Student: How does a nanobody grip a site where greasy and aromatic side chains lie among charged ones, beside a stretch of backbone open to hydrogen bonding? The target is 6,7-dimethyl-8-ribityllumazine synthase 2 from Brucella abortus.

Target sequence: MNQSCPNKTSFKIAFIQARWHADIVDEARKSFVAELAAKTGGSVEVEIFDVPGAYEIPLHAKTLARTGRYAAIVGAAFVIDGGIYRHDFVATAVINGMMQVQLETEVPVLSVVLTPHHFHESKEHHDFFHAHFKVKGVEAAHAALQIVSERSRIAALV

Starting nanobody: QVQLVESGGGVVQPGRSLRLSCAASGFTISGYFMGWYRQAPGKQRELVASIYDDGRFINYADSVKGRFTISRDNSKNTMYLQMNSLKPEDTAVYYCAKLGEEFGILTLYWGQGTQVTVSS

Predicted complex (target, then binder):
Amino acid sequence: MNQSCPNKTSFKIAFIQARWHADIVDEARKSFVAELAAKTGGSVEVEIFDVPGAYEIPLHAKTLARTGRYAAIVGAAFVIDGGIYRHDFVATAVINGMMQVQLETEVPVLSVVLTPHHFHESKEHHDFFHAHFKVKGVEAAHAALQIVSERSRIAALV
Amino acid sequence: QVQLVESGGGVVQPGRSLRLSCAASGFTISGYFMGWYRQAPGKQRELVASIYDDGRFINYADSVKGRFTISRDNSKNTMYLQMNSLKPEDTAVYYCAKLGEEFGILTLYWGQGTQVTVSS
Repeated sequence: MNQSCPNKTSFKIAFIQARWHADIVDEARKSFVAELAAKTGGSVEVEIFDVPGAYEIPLHAKTLARTGRYAAIVGAAFVIDGGIYRHDFVATAVINGMMQVQLETEVPVLSVVLTPHHFHESKEHHDFFHAHFKVKGVEAAHAALQIVSERSRIAALV
Repeated sequence: QVQLVESGGGVVQPGRSLRLSCAASGFTISGYFMGWYRQAPGKQRELVASIYDDGRFINYADSVKGRFTISRDNSKNTMYLQMNSLKPEDTAVYYCAKLGEEFGILTLYWGQGTQVTVSS
């Protein structure tokens, strides 16, 4: 008689999604969840967390990492604010903050924080970016599975 | 040097077919999200079709679904657009596009375009 894996072989991933440009960002979440379900047969649980914008992702990731409940954390945003600050400065600051969190907490923090090179392109190329976020969600799912597996292997070396 | 060179455009009658090619050099297309855009006179450039990997991520504009097929041949580093049942409203300059990504920054790269004219 074949049995499914025990619950102790399953793990949770937190997916933090910014609500600015949610129509685009949601595609990464949808494809991430679908790809994990396909690759793991549903053994990996994804918990969704909403934040207003990309700027809130690093602190949210740090808070979630410190709970000890998640094997990995994904942060997703599409940064196109053309206000006082350049959107690439905002995206870079967020990505650097996510890197800092994973180094401080030793919980992987994966980035789907993207920004177009020229901010005026976001409207003219909306459909291209919308489709691209589907790809990024799948890539993040693969990376999450790979890094969780590698970290389990490293933990066994102790 | 990154280059995208479109070919295969021309003048055809309604209902006929054309196949566009986008030959890439300076990079390997298998690693990138790519697409075809078109721009009719007096109109904004619009996405016609996009592709990533061997067909897992293919999207079409509603106006071309069922008539156009995007594909690529990684061994020739070339992307294609098969355009069947052409209509006068398909008349446009067609552009090959590549989406680059570095450190979260998305950059669009364009070819020079190839003219497609559908007229009786």

Tutor: Every structure and outcome here is a computed prediction, with nothing measured in a lab. The binder's Phe33, Tyr37, Leu47, Leu99 and Leu108 surround Phe128 on a target helix. Its CDR3 loop pairs with the backbone of target Thr115 and His117, while its Arg56 and Glu101 form salt bridges to target Glu35 and Lys136, respectively.

Student: What happens with G35F in CDR1 and L106H in CDR3?

Tutor: A large predicted loss, and the binder can't be placed reliably. Its Gly35 originally just grazes target Phe128, so a ring may not fit. Its Leu106 lies against target Leu114, Thr115, Phe129 and His132, a largely nonpolar patch that may suit histidine poorly. Either change could be responsible.

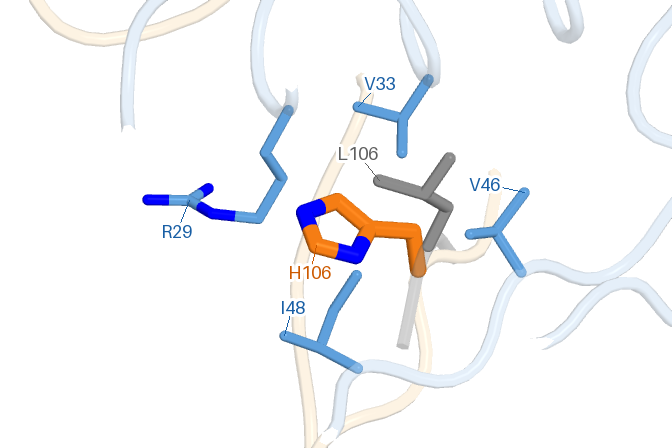
L106H, with the old binder laid onto the new pose, shows the old side chain in gray, the new in orange, and target Arg29, Val33, Val46 and Ile48 in blue. Only one of the repeated predictions is pictured each time, with dashes for its possible hydrogen bonds; the description keeps to bonds found in a majority of the models.

Student: And I105S, in CDR3?

Tutor: It is predicted to bind more weakly than the start. Binder Ile105 rests against target Thr115 and His117, which the small, polar serine hardly reaches. Losing that cover beside the backbone pairing is the likely cost.

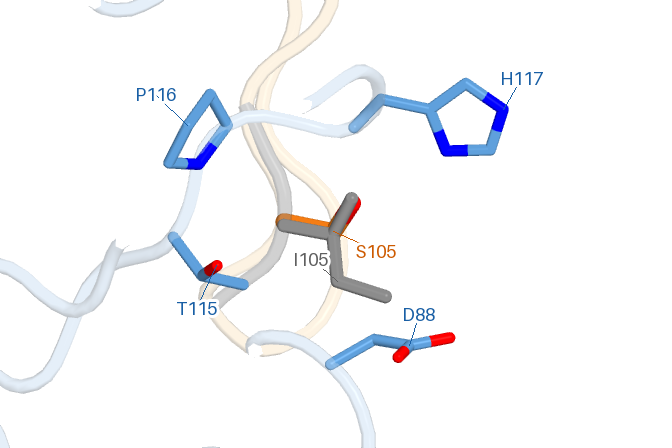
I105S is shown with target Asp88, Thr115, Pro116 and His117.

Student: What about I105T with L108N, further along that loop?

Tutor: The predicted loss is large, leaving no trustworthy pose. Threonine shortens binder position 105, and asparagine puts an amide where binder Leu108 meets the rings of target His125 and Phe128. Both remove hydrophobic surface, a plausible cause, though their shares can't be separated.

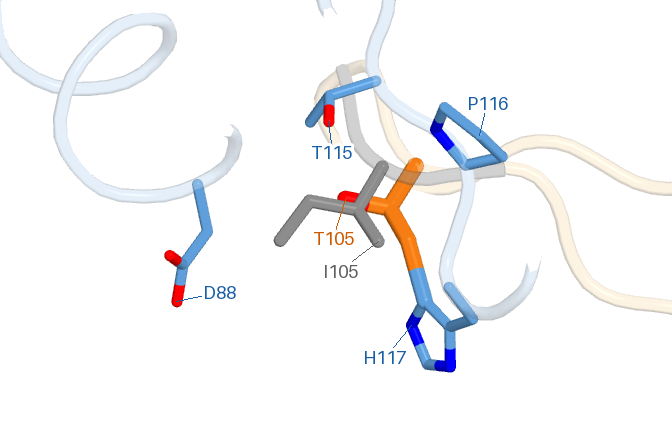
I105T appears with target Asp88, Thr115, Pro116 and His117.

Student: How does F103G, also in CDR3, fare?

Tutor: It gives a predicted gain and becomes the best design so far. Either residue only brushes target Ile95. Elsewhere, binder Leu99 reaches target Phe129, and binder Glu101 adds a hydrogen bond to target His132 and closer contact with target Lys136. Glycine's flexibility may let the loop settle.

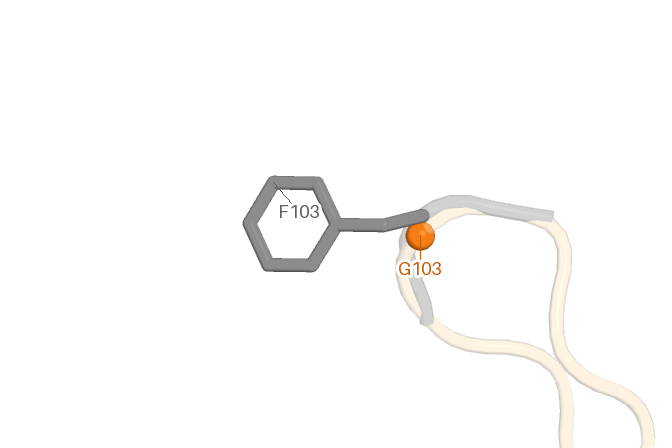
F103G is shown with no target residue near enough to draw.

Student: What do F33Y in CDR1 and Y52L in CDR2 do?

Tutor: That design is predicted to bind far more weakly. Binder Tyr33 keeps the phenylalanine's target partners: Phe128, Ala131, His132 and Val135. Binder Leu52 still meets target Val135 but lacks tyrosine's hydrogen bond to target Glu139, and binder Phe57 slips off that valine. These losses may matter, or the new hydroxyl may fit badly.

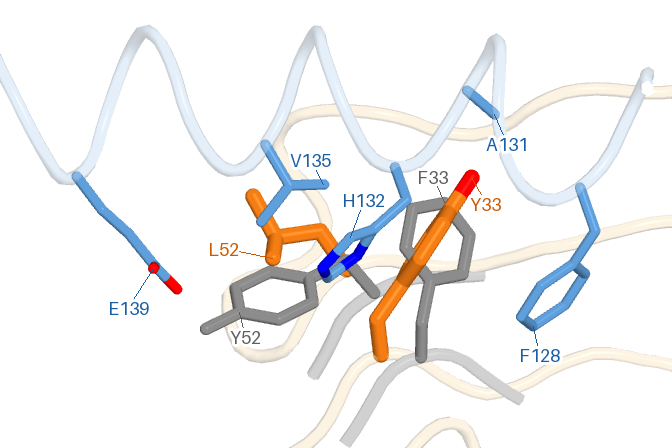
F33Y and Y52L are shown with target Phe128, Ala131, His132, Val135 and Glu139.

Student: And R56K in CDR2, combined with I105S?

Tutor: A predicted loss. Lysine preserves the salt bridge to target Glu35 but gives up arginine's contact with target Val138. Serine again falls short of target Thr115 and His117. Since I105S is unfavorable alone, the lysine need not be to blame.

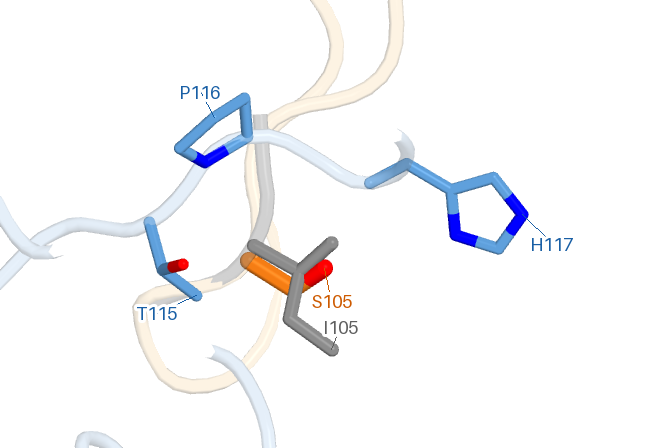
I105S appears with target Thr115, Pro116 and His117.

Student: Suppose two CDR3 glycines change, with G100S and G104A?

Tutor: Probably a predicted loss. Binder position 100 has no lasting target contact either way, and binder Ala104 keeps glycine's backbone hydrogen bond to target Thr115. However, the binder's Ile105 and Leu106 no longer nestle against that threonine, suggesting a small shift in the loop.

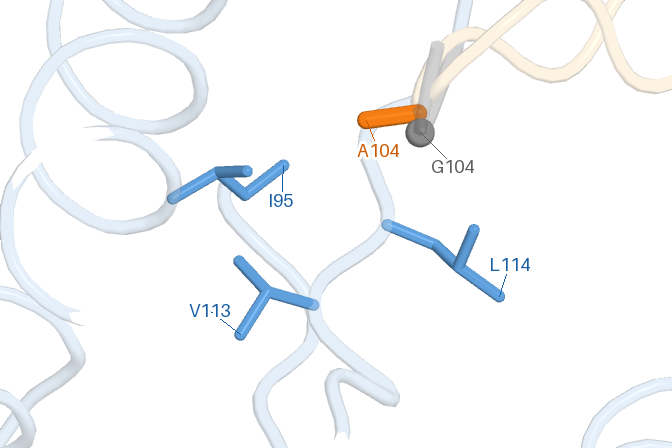
G104A is shown with target Ile95, Val113 and Leu114.

Student: What if G104A comes with S30G, in CDR1?

Tutor: Predicted binding is about unchanged, so neither is kept. Binder position 30 stays off the interface, and alanine retains the backbone bond to target Thr115. Binder Tyr37 trades its hydrogen bond with target His125 for one with the backbone of target Glu124, perhaps an even exchange.

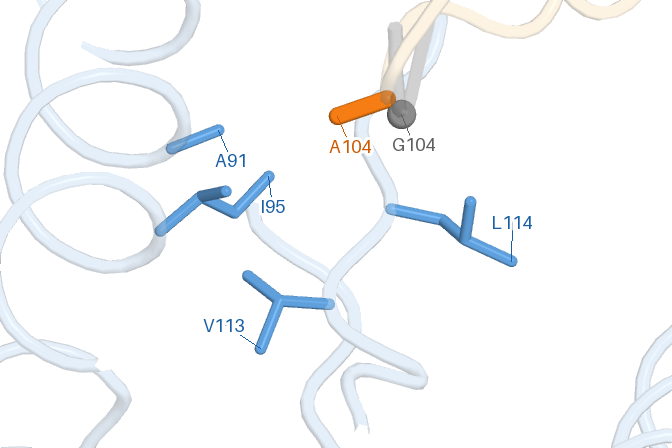
G104A appears with target Ala91, Ile95, Val113 and Leu114.

Student: And G104A alone?

Tutor: A predicted loss is probable, though uncertain. The backbone bond survives, but packing is lost between binder Leu106 and target Thr115, and between binder Glu101 and target Leu114. The added methyl may nudge its neighbors.

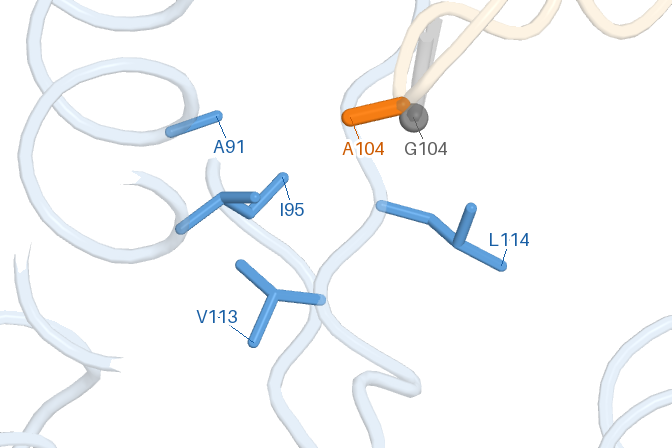
G104A is drawn with target Ala91, Ile95, Val113 and Leu114.

Student: What comes of pairing G104A with L108I?

Tutor: The pair is predicted to bind slightly more tightly, and both join F103G in the best design so far. Binder Ile108 keeps leucine's contacts with target His125 and Phe128 and adds target Phe129, while binder Ala97 reaches target Phe128. Because G104A alone brings no gain, isoleucine's branching probably fits these rings better in this setting.

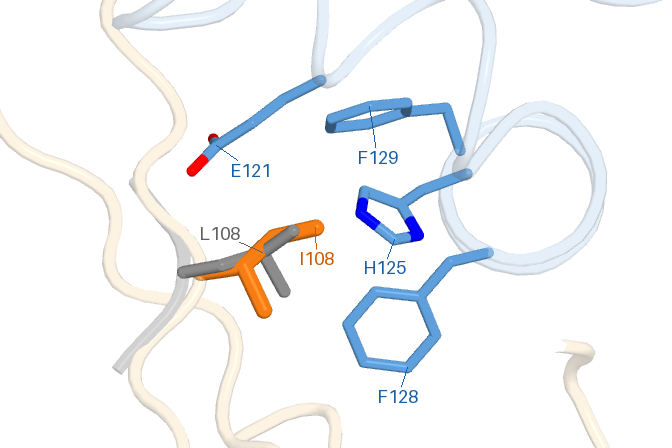
L108I is shown with target Glu121, His125, Phe128 and Phe129.

Student: How about F57I in CDR2 with G103Y?

Tutor: This step is a predicted loss. Binder Phe57 spans target Lys134, Val135 and Val138, whereas isoleucine holds only Val135. Binder Tyr103 gains contact with target Ile95 and a hydrogen bond to target Asn96, where glycine merely skims target Leu114. Losing the broad ring may outweigh those additions, but neither change is isolated.

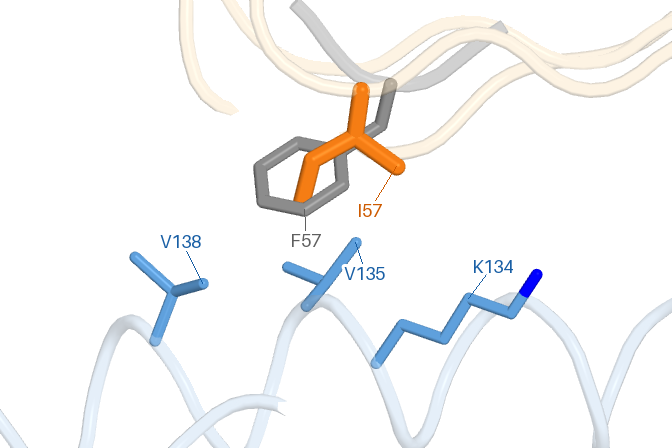
F57I appears with target Lys134, Val135 and Val138.

Student: And L99P with I108L, both in CDR3?

Tutor: They bring a large predicted loss. Proline still touches target Phe128 and His132, while binder position 108 loses target Phe129. Restoring leucine alone would recreate an earlier, only slightly poorer design, so proline is the likelier culprit. Its contacts don't explain this, but its constrained backbone, with no amide hydrogen, could distort the loop's base.

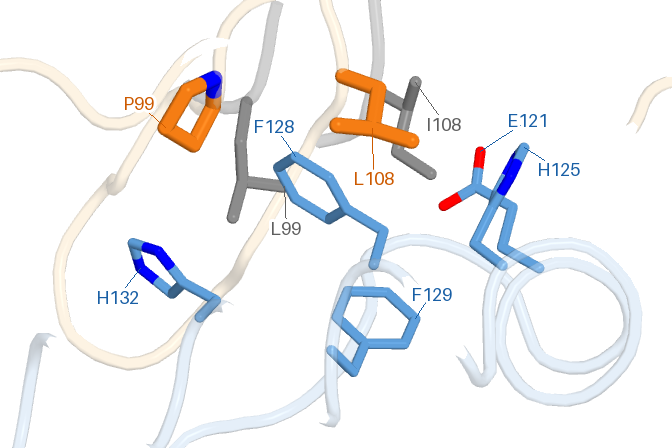
I108L and L99P are shown with target Glu121, His125, Phe128, Phe129 and His132.

Student: What does G103F do at this point?

Tutor: It is predicted to bind slightly more weakly. Glycine's faint contact with target Leu114 goes, and the ring finds no stable partner. Binder Asn59 also loses its hydrogen bond to target Lys134, so the cost may be indirect.

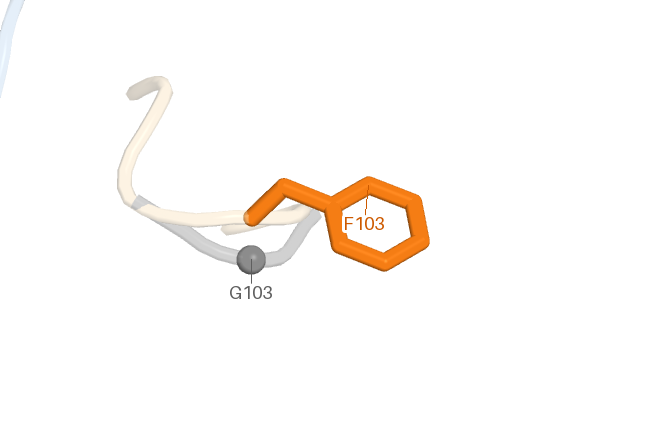
G103F appears with no target residue close enough to draw.

Student: And G103F together with I108L?

Tutor: The prediction is about level, and the best design so far stays. Binder Phe103 now leans on target Ile95, while binder Leu108 lacks isoleucine's contact with target Phe129. These may offset each other, and the preferences at both positions seem to depend on context.

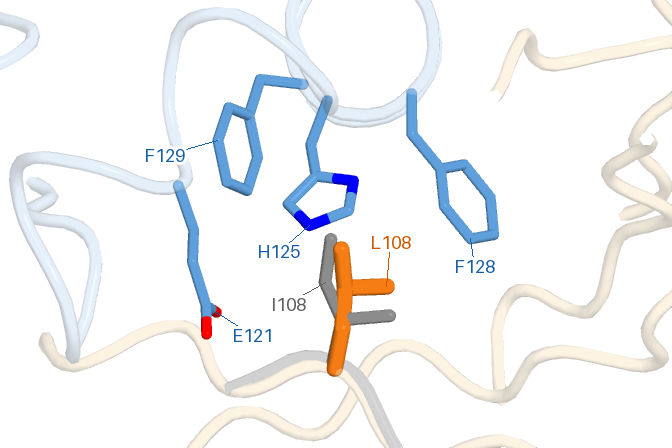
I108L is shown with target Glu121, His125, Phe128 and Phe129.

Student: What about Y32E and F33L, in CDR1?

Tutor: A predicted gain, and both are carried forward. Binder position 32 makes no persistent target contact before or after. Binder Leu33 keeps target Phe128, Ala131 and His132 but releases Val135. Meanwhile binder Tyr37 regains its hydrogen bond to target His125, and binder Glu101 settles against target His132 and Lys136. The smaller leucine may improve the seating, though the credit belongs to the pair. Binder Tyr52 loses its hydrogen bond to target Glu139, so that bond looks dispensable.

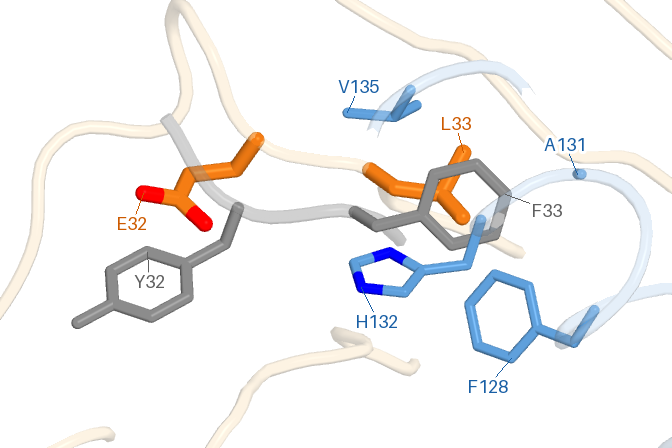
F33L and Y32E appear with target Phe128, Ala131, His132 and Val135.

Student: How does G100S do by itself?

Tutor: It is predicted to bind slightly more tightly and is kept. Like glycine, serine has no regular target partner, and the only new feature is binder Glu101 approaching the like-charged target Glu139. The contacts don't explain the gain. Its earlier pairing with G104A is a probable predicted loss, so the surrounding sequence may matter.

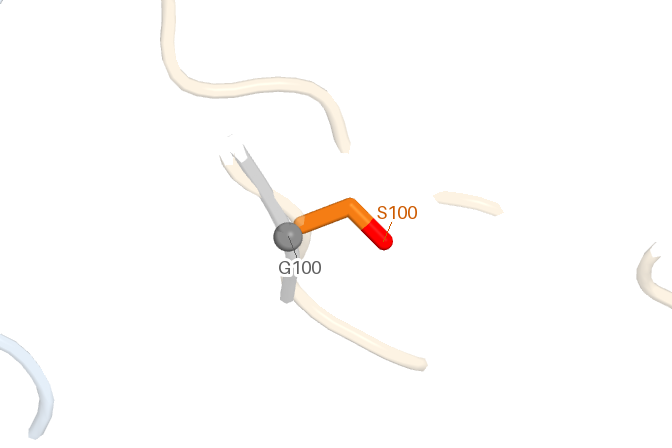
G100S is shown with no target residue within drawing range.

Student: And its neighbor, with E101S?

Tutor: A large predicted loss, with no dependable placement of the binder. Its Glu101 touches target Leu114, hydrogen-bonds to target His132 and forms the salt bridge with target Lys136. Serine has neither the reach nor the charge, which apparently matter more than any repulsion from target Glu139.

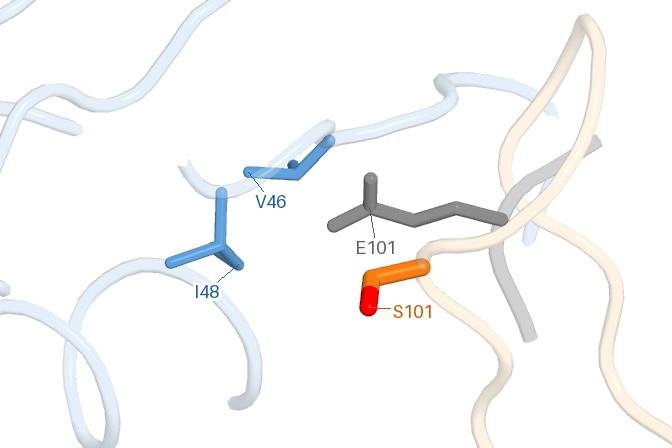
E101S is shown with target Val46 and Ile48, with the old binder laid onto the new pose.

Student: Which design comes out best overall?

Tutor: The one carrying Y32E, F33L, G100S, F103G, G104A and L108I. It is predicted to bind far more tightly than the start, with a confidently modelled interface.

Final sequence: QVQLVESGGGVVQPGRSLRLSCAASGFTISGELMGWYRQAPGKQRELVASIYDDGRFINYADSVKGRFTISRDNSKNTMYLQMNSLKPEDTAVYYCAKLSEEGAILTIYWGQGTQVTVSS

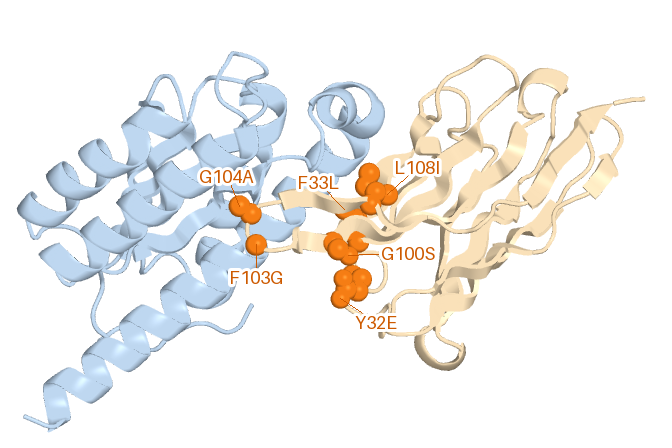
The whole final complex shows the target in pale blue and the binder in pale orange, with side chains that differ from the start as orange spheres.

Student: So what does this target want from a binder?

Tutor: The predictions favor hydrophobic cover over the target's His125, Phe128, Phe129 and His132, supplied by the binder's Leu33, Tyr37, Leu47, Leu99, Leu106, Ile108 and Trp110. They favor CDR3 backbone pairing with target Thr115 and His117, with a bulky nonpolar residue at binder position 105, and probably a ring at binder position 57 across target Val135 and Val138. Binder Glu101 supplies the long acidic side chain for target His132 and Lys136, while binder Arg56 complements target Glu35. Binder position 103 needs no bulk.

They disfavor serine at binder positions 101 and 105 and, by inference, proline at 99. Polar residues at binder positions 106 and 108 and a large one at 35 also look best avoided, though that evidence comes only from paired changes.